The surface that this binder covers is mostly helical: greasy leucine, valine and alanine side chains lie beside charged glutamate, lysine and arginine, with a small polar stretch where one helix runs out into a loop. It belongs to shikimate dehydrogenase (NADP(+)) from Acinetobacter, an enzyme of the pathway that leads to the aromatic amino acids; the sequence shown may be only one domain of it. The binder is a nanobody, a single antibody domain that reaches its target mainly through three loops, CDR1, CDR2 and CDR3. Everything here is computed: the structures and the outcomes alike come from a model's judgement of the interface, not from measurement.

Target sequence: MININGKTKLIALIGDPIEKAKTPELMNQLLEERGLLGEYIAIGFHISPEHLKDAIEGIKKIHNFVGAVVTMPHKQQIISLIDSCESEVKFIEACNLIYRQPDASLHGYNFDGVGFVAGLKSNGYVLKNKRCVLMGAGGAASAIAYALLAEECLELNILNRSHERAEKLKHHLLEAKFKNITIKINEKVVEHFDLLINATPLGMNETDPLPTTEDIIKKAKMVAECVVTVEKTKLLTLAEQHTQIHLGKAMLEGQLGLMLDLFVRGRR

Starting nanobody: EVQLVESGGGLVQAGGSLRLSCAASGSISSALGMGWYRQAPGKQRVVVASINAFGSTFYSNSVKGRFTISRDNAKNTVYLQMNSLKPEDTAVYYCWLWLTLSKEYWGQGTQVTVSS

This is the structural model for those sequences.
């Protein structure tokens, strides 16, 4: 029997809307697996953008608040409302986790990139020296690109309809001064490569076009998805006929594990 | 410090079956990932099958439909049931456990040899 009492600590999911989000359920499942459910509980905080500032100020005064997963639409706004953050939050310009430090200050993290990597690593995939093709140049793509470079991938070819946005991402990544990495933009894919990653929103809706061609898919040793709204997107359904696939839910599952490790590290 | 001990390897005829076991010295219930890699002579170590804390499984295409990964959290043990074995499956099989943060552990390996 789960014992919720006055000693129970709170982990939140902060977003708008949140009723269909799987994070509280999955986090509580992990807590149960670790024998920590009841000592901690994960719940949703449905907070609109115009009330986020006041809510965060109130949350800082809640002594049994441990931290929160932060999701759409708050990932950018939250940065100005917290006290400090990791350098990757500054690079990505988005924060998906806040942690309450012992002095009650809030510290921000972004687990999107490392969570994607964790999902691959949990399935035994090694990224070092791999040739990667990344579709997209938005926030998710930026987080994933940074994490791929940190894992020492050999090559990153950024495919994006806007060449300008892809060039901006490449320039930003080069400022991080990773060693021995080749970054290409919209390079024609003529050879086989290791990993194709969909970091665009294409596939969230049933009517979305494929984010790339079957020709490119056939050249990848693995195709990875970031879309989680469906179990298997059209991209992955086609890809699995030719190659290995990596489901979008693996990114979510990977980062929840890392996030929980952070939330529970302060146990007495 | 978690130690991983594999067992169940050996020599088997093509078409046969083996069941590998990997006993961990500590709890596996919260592991970010766990599973099996293999390394054939002169080749890189590659993933065979994995399972995460949510029970989500992954199989390389070369073994899908023939191999089944499972875990028993009460016994801190990960299993690989290998059916319809082929000479190409000959390799050293390594148990792998990724517990928390950056901590990952490897077994010493167990030899699987499939003769024609």
């Amino acid at each position: 029997m789960i014992n919720i009492n006055g000693k129970t600590k709170l982990i939140a999911l902060i977003g708008d809307p949140i009723e269909k989000a799987k994070t509280p359920e999955l986090m509580n499942q992990l807590l149960e697996e670790r024998g920590l459910l009841g000592e901690y509980i994960a719940i949703g905080f449905h907070i609109s953008p115009e009330h986020l500032k006041d809510a965060i100020e109130g949350i800082k005064k809640i002594h049994n608040f441990v931290g929160a997963v932060v999701t759409m639409p708050h990932k950018q706004q939250i940065i100005s409302l917290i006290d400090s953050c990791e350098s990757e939050v500054k690079f990505i310009e988005a924060c998906n986790l806040i942690y309450r430090q012992p002095d009650a200050s809030l510290h921000g993290y972004n687990f999107d990139g490392v969570g994607f990597v964790a999902g691959l690593k949990s399935n035994g995939y090694v990224l070092k020296n791999k040739r990667c093709v990344l579709m997209g140049a938005g926030g998710a793509a930026s987080a994933i690109a940074y994490a791929l470079l940190a894992e020492e991938c050999l090559e990153l070819n950024i495919l994006n309809r806007s060449h300008e946005r892809a060039e901006k991402l490449k320039h930003h990544l080069l400022e991080a001064k990773f060693k021995n990495i080749t970054i290409k933009i919209n390079e024609k894919v003529v050879e086989h490569f290791d990993l194709l990653i969909n970091a665009t929103p294409l596939g969230m809706n049933e009517t979305d076009p494929l984010p790339t061609t079957e020709d490119i898919i056939k050249k990848a040793k693995m195709v990875a998805e970031c879309v989680v709204t469906v179990e298997k997107t059209k991209l992955l359904t086609l890809a699995e006929q030719h190659t290995q696939i990596h489901l979008g839910k693996a990114m979510l599952e990977g980062q929840l594990g890392l996030m929980l490790d952070l939330f529970v590290r302060g146990r007495r | 410090e978690v130690q991983l001990v594999e067992s169940g390897g050996g020599l088997v005829q093509a078409g046969g079956s083996l069941r590998l076991s990997c006993a961990a010295s500590g709890s596996i219930s919260s592991a970010l990932g766990m599973g099996w890699y293999r390394q054939a002579p002169g080749k890189q170590r590659v993933v065979v099958a994995s399972i995460n804390a949510f029970g989500s499984t992954f199989y390389s295409n070369s073994v899908k439909g023939r191999f089944t990964i499972s875990r028993d959290n009460a016994k801190n043990t990960v299993y690989l049931q290998m059916n319809s074995l082929k000479p190409e499956d000959t390799a050293v099989y390594y148990c792998w456990l990724w517990l928390t943060l950056s901590k990952e552990y490897w077994g010493q390996g167990t030899q699987v040899t499939v003769s024609s």

Residues are numbered sequentially along each chain as shown, not by an antibody scheme. In the starting model, CDR2 of the binder sits over target Glu253. Binder Asn52 and Ser56 both hydrogen-bond to that glutamate, while Phe54 packs against it and against target Leu26 and Leu30. Binder Ser50 hydrogen-bonds to target Asn123 and to the backbone of Ser122. From CDR3, Trp96 and Trp98 lie on target Lys121 and Ser122, and Trp98 also reaches Ala118. CDR1 adds lighter contacts, among them Leu32 against target Gly257 and Leu258.

The first trial makes the substitution Phe54Met in CDR2. Phe54 fills a greasy spot between target Leu26 and Leu30 and also rests on Glu253. The change is predicted to be deleterious, by a plain margin, and the template stays as it is. The model gives no reliable placement for Met54, so its contacts cannot be read. Methionine is also hydrophobic, so the likely loss is the broad, rigid aromatic face.

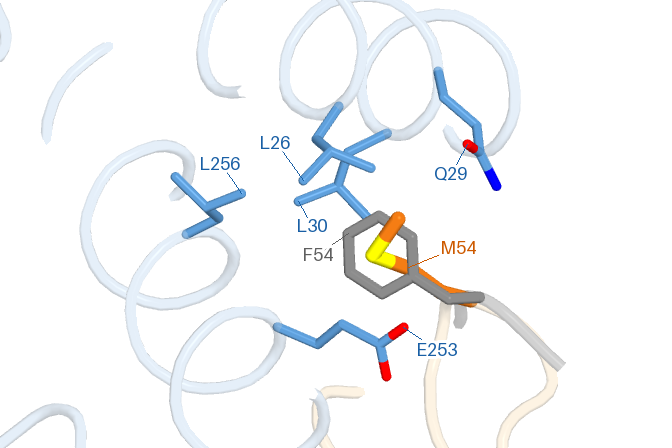
Phe54Met, with the old side chain in gray, the new one in orange and target residues Leu26, Gln29, Leu30, Glu253 and Leu256 in blue. Each close-up shows one of several predicted models, with close polar atoms joined by dashes; a bond that most other predictions lack is treated as absent in the text.

The second trial is Asn52Leu, also in CDR2. Asn52 hydrogen-bonds to target Glu253. The leucine variant is predicted to bind much more weakly, and it is set aside. Its pose is too uncertain to interpret, but leucine has no polar group with which to replace the hydrogen bond to a charged partner.

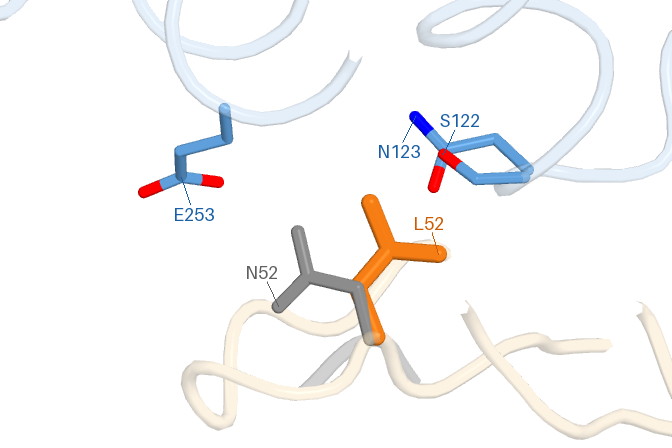
Asn52Leu, laid onto the template's pose, near target residues Ser122, Asn123 and Glu253.

The third trial turns to CDR1 with Gly33Ala. Gly33 has no side chain and only grazes target Ser122. Here the substitution is predicted to be strongly beneficial, so Ala33 enters the template. The new methyl group now packs against Ser122, a small addition that probably fills a small gap. Elsewhere, binder Glu104 gains a salt bridge with target Lys121, while Phe58 loses its packing on Met222 and Asn61 its hydrogen bond to Gln244.

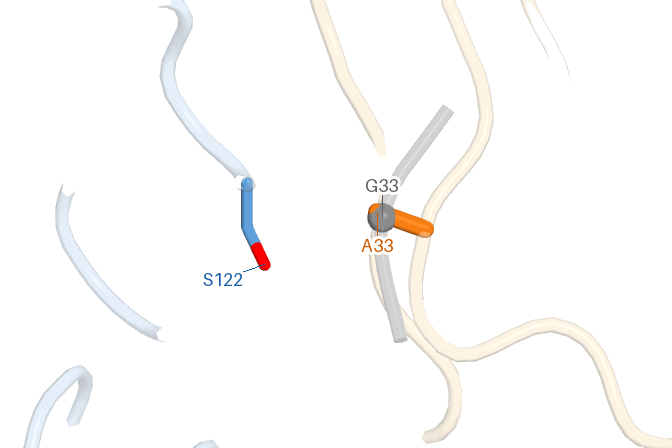
Gly33Ala beside target residue Ser122.

The fourth trial pairs Ser30Tyr in CDR1 with Ser56Lys in CDR2. Ser30 touches target Arg34 only lightly; Ser56 hydrogen-bonds to target Glu253. Together the two are predicted to be severely deleterious, and neither is kept. No dependable pose emerges for either new side chain. Lysine's positive charge might be expected to suit Glu253, so charge alone does not account for the result; both new side chains are much larger than serine, and crowding is one possibility. The pair does not show which substitution does the harm.

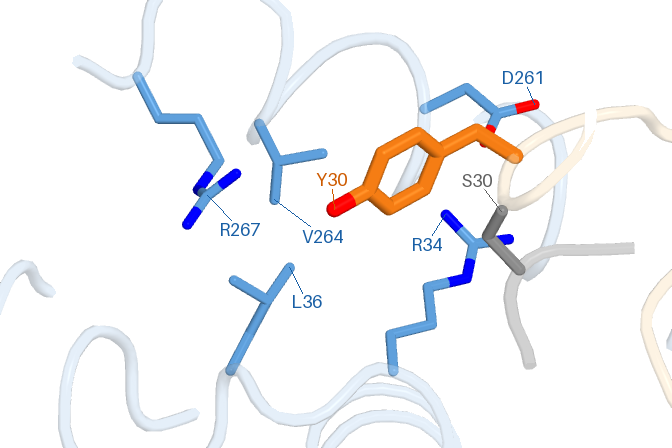
Ser30Tyr, from the trial that also carries Ser56Lys, near target residues Arg34, Leu36, Asp261, Val264 and Arg267.

The fifth trial tests position 56 alone, with Ser56Asp. The serine in the template still hydrogen-bonds to target Glu253. With aspartate in its place, binding is predicted to be far weaker, and Ser56 remains. The model does not settle on a position for Asp56, but a negative side chain facing a negative glutamate should be repelled.

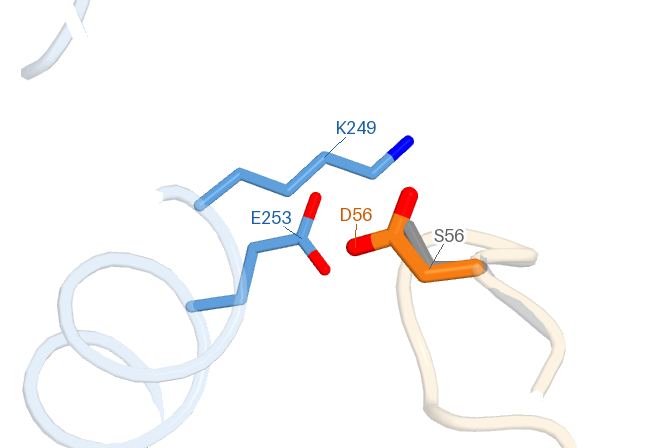
Ser56Asp, laid onto the template's pose, near target residues Lys249 and Glu253.

The sixth trial returns to CDR1 with Ser30Gly, at the residue that lightly touches target Arg34. This variant is predicted to bind more tightly, by a plain margin, and Gly30 joins Ala33 in the template. The backbone of Gly30 now hydrogen-bonds to Arg34, and binder Phe58 gains packing on target Gln244. Glycine's small size and flexibility may let the loop come close enough for that backbone contact.

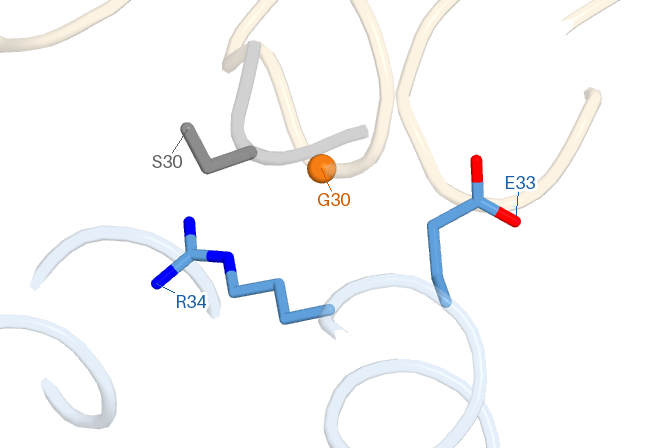
Ser30Gly beside target residues Glu33 and Arg34.

The seventh trial is Trp96Gly in CDR3. Trp96 lays its large aromatic ring on target Lys121 and Ser122. Removing it is predicted to be highly deleterious, and the tryptophan stays. Gly96 makes no lasting contact with the target. Binder Trp98 also loses its packing on Ala118, and Glu104 its salt bridge with Lys121; new packing by Tyr37 on Gly124 and by Leu101 on Ala118 does not compensate. The likely cause is the loss of a large contact surface that glycine cannot supply.

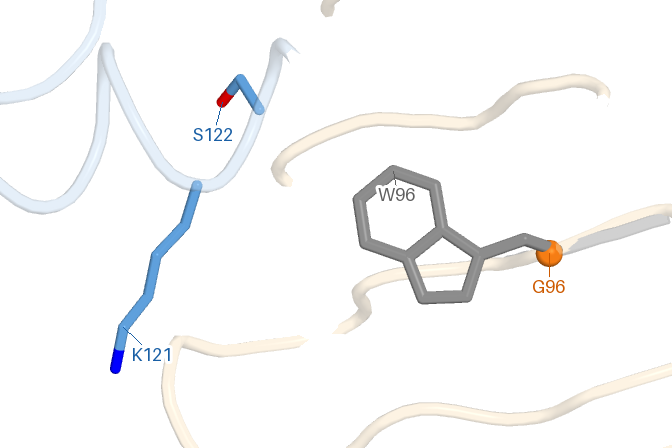
Trp96Gly near target residues Lys121 and Ser122.

The eighth trial is Asn52Tyr, at the CDR2 asparagine that hydrogen-bonds to target Glu253. Its predicted effect is again strongly deleterious, and the template does not change. Where Tyr52 would sit is unclear. Tyrosine can still form hydrogen bonds, so its much greater bulk is the more likely difficulty.

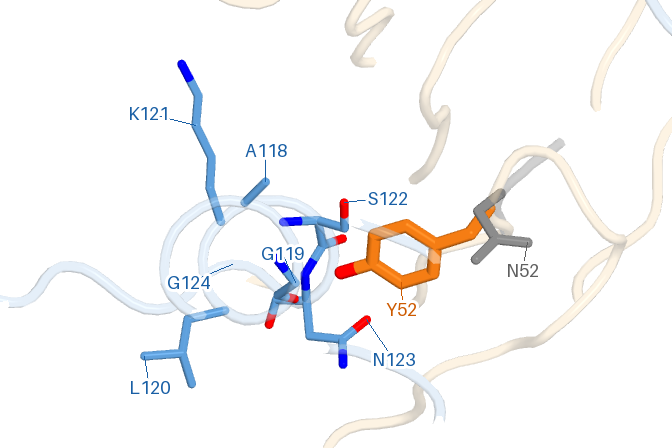
Asn52Tyr, laid onto the template's pose, near target residues Ala118, Gly119, Leu120, Lys121, Ser122, Asn123 and Gly124.

In the ninth trial, Ser56Tyr replaces the other CDR2 partner of target Glu253. Predicted binding drops sharply, and Ser56 is retained. The model offers no firm pose for the tyrosine. Like serine it carries a hydroxyl group, so size again seems the likelier obstacle.

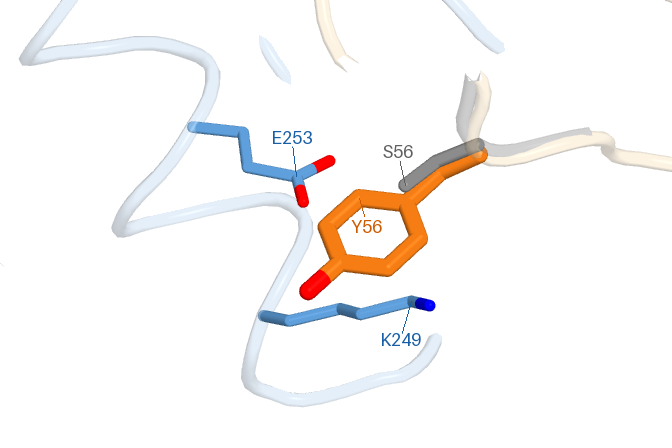
Ser56Tyr, laid onto the template's pose, near target residues Lys249 and Glu253.

The tenth trial is Asn52His, once more at the residue bonded to target Glu253. Histidine is predicted to be much worse than asparagine here, so Asn52 holds its place. The new contacts cannot be read with confidence. Histidine is polar, but its ring is larger than asparagine's side chain and may fit poorly.

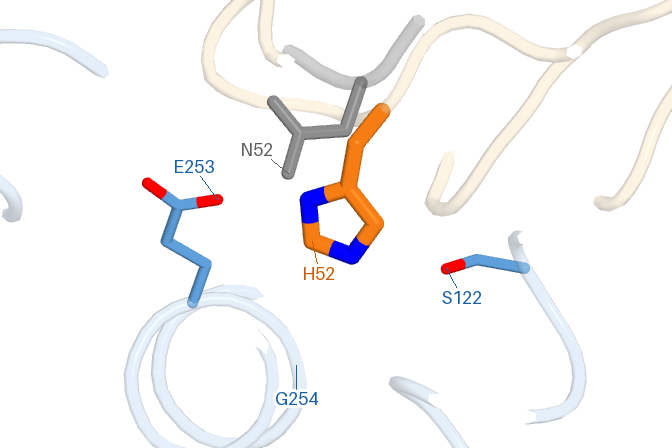
Asn52His near target residues Ser122, Glu253 and Gly254.

The eleventh trial combines Ala31Tyr in CDR1 with Trp98Leu in CDR3. Ala31 has no steady contact with the target, whereas Trp98 packs on target Ala118, Lys121 and Ser122. The pair is predicted to be beneficial, by a plain margin, and both substitutions pass into the template. Tyr31 still makes no steady contact, and Leu98 keeps only the packing on Lys121. The gain in contacts lies next door, where binder Leu101 now packs on target Val114, Val117 and Ala118; the smaller Leu98 may leave room for it. Some contacts disappear: the Gly30 backbone bond to Arg34, Leu32 on Gly257 and Val47 on Asn123. Since the two substitutions arrive together, their shares cannot be separated.

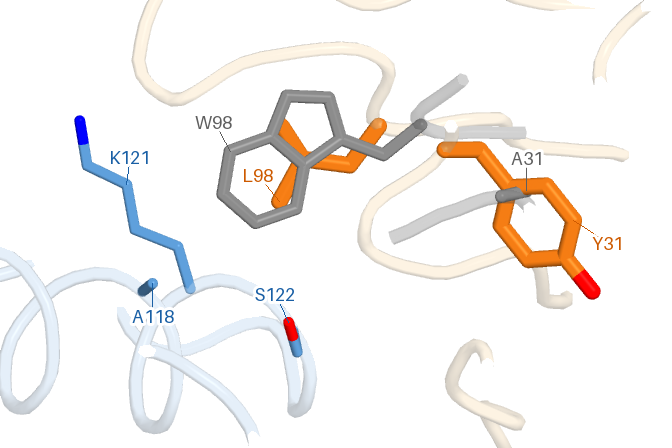
Trp98Leu, from the trial that also carries Ala31Tyr, near target residues Ala118, Lys121 and Ser122.

The twelfth trial joins Leu32Val in CDR1 to Asn52Asp in CDR2. Leu32 lightly touches target Ala118, Ser122 and Leu258, and Asn52 hydrogen-bonds to Glu253. The double variant is predicted to bind far more weakly and is dropped. Val32 no longer reaches Leu258, and Asp52 places a negative charge close to Glu253. That repulsion is a plausible main cause, though the pair does not isolate it.

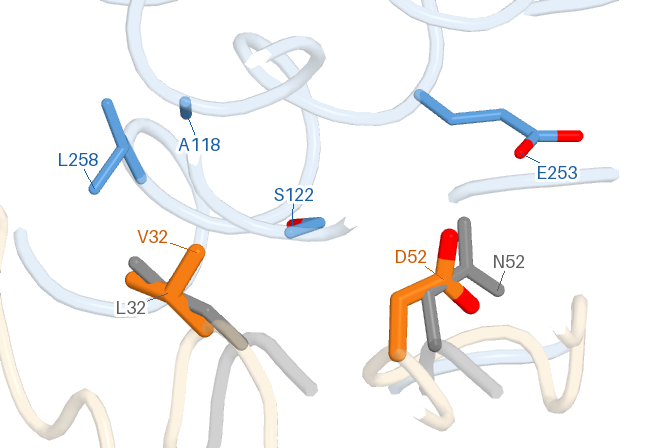
Leu32Val and Asn52Asp near target residues Ala118, Ser122, Glu253 and Leu258.

The thirteenth trial brings together Leu32Gln in CDR1 and Ala53Ser in CDR2. Leu32 has the same light contacts as before, and Ala53 just grazes target Leu30 and Glu33. The combined effect is predicted to be roughly neutral, and the template is left unchanged. Gln32 packs on Leu258, while Ser53 grazes the same two residues as alanine did. So little changes at the interface that an even result is unsurprising.

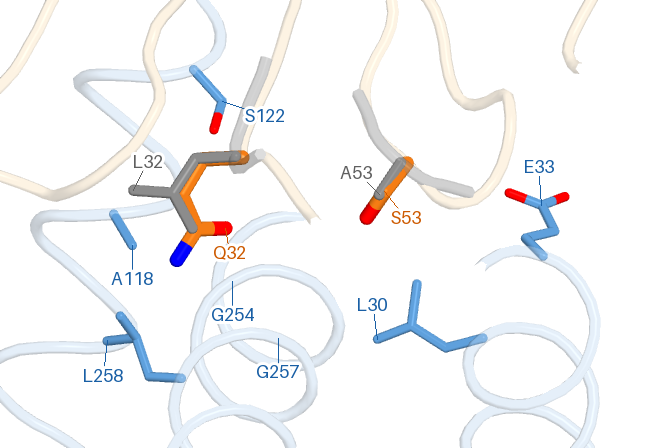
Leu32Gln and Ala53Ser near target residues Leu30, Glu33, Ala118, Ser122, Gly254, Gly257 and Leu258.

The fourteenth trial sets Asn52Arg beside Phe58His, both in CDR2. Asn52 bonds to target Glu253, and Phe58 packs on target Asn123. The prediction is strongly deleterious, and neither substitution is adopted. Yet Arg52 forms a salt bridge with Glu253, hydrogen-bonds to Asn123 and packs on Ser122 and Ala250, while His58 still packs on Asn123. These contacts do not explain the loss, and the pair does not reveal which substitution is responsible.

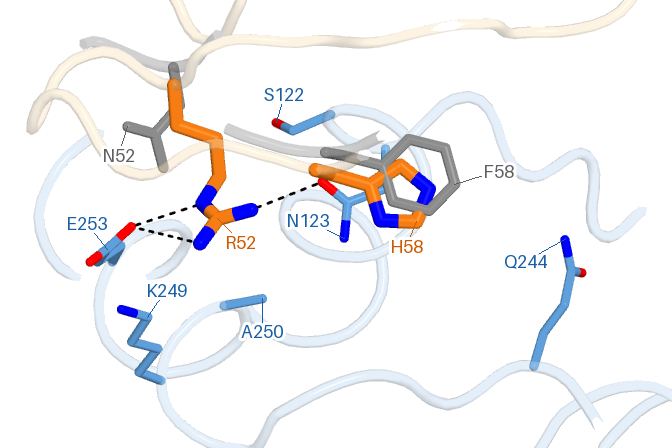
Asn52Arg and Phe58His near target residues Ser122, Asn123, Gln244, Lys249, Ala250 and Glu253.

The best design overall is therefore the template left by the eleventh trial. It carries Ser30Gly, Ala31Tyr, Gly33Ala and Trp98Leu, and it is predicted to bind far more tightly than the starting nanobody.

Best design: EVQLVESGGGLVQAGGSLRLSCAASGSISGYLAMGWYRQAPGKQRVVVASINAFGSTFYSNSVKGRFTISRDNAKNTVYLQMNSLKPEDTAVYYCWLLLTLSKEYWGQGTQVTVSS

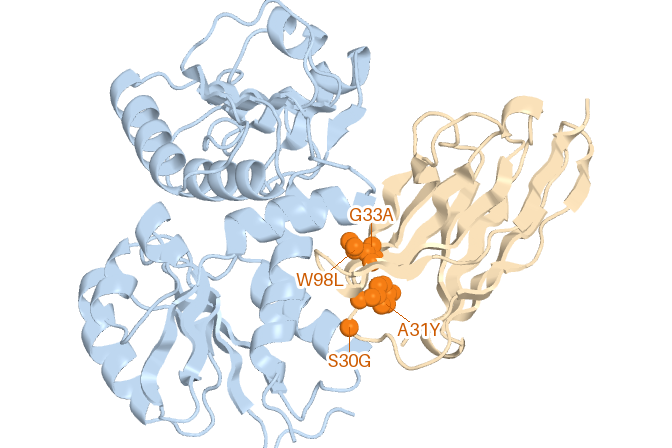
The whole complex of the best design, target in pale blue and binder in pale orange, with the side chains that differ from the start as orange spheres.

What the predictions favor on this target is a close polar fit around Glu253, flanked by hydrophobic packing. Binder position 52 wants asparagine: leucine, tyrosine and histidine each cost a great deal alone, and aspartate and arginine fare as badly in pairs. Position 56 wants small, neutral serine; aspartate and tyrosine fail alone, and lysine fails in a pair. Negative charge facing Glu253 is best avoided, and a positive charge there is no assured remedy. Position 54 favors aromatic phenylalanine over methionine, against Leu26, Leu30 and Leu256.

Along the helix that holds Ala118 and Lys121, position 96 needs the broad surface of tryptophan rather than bare glycine. Leucine at 98 goes with better packing by Leu101 on Val114, Val117 and Ala118, though its benefit is not separated from that of Tyr31. In CDR1, small residues do well: alanine at 33 against Ser122, and glycine at 30, although the backbone bond first seen there does not last. Position 32 looks more forgiving, since glutamine is tolerated alongside Ala53Ser, but valine's own effect remains unknown.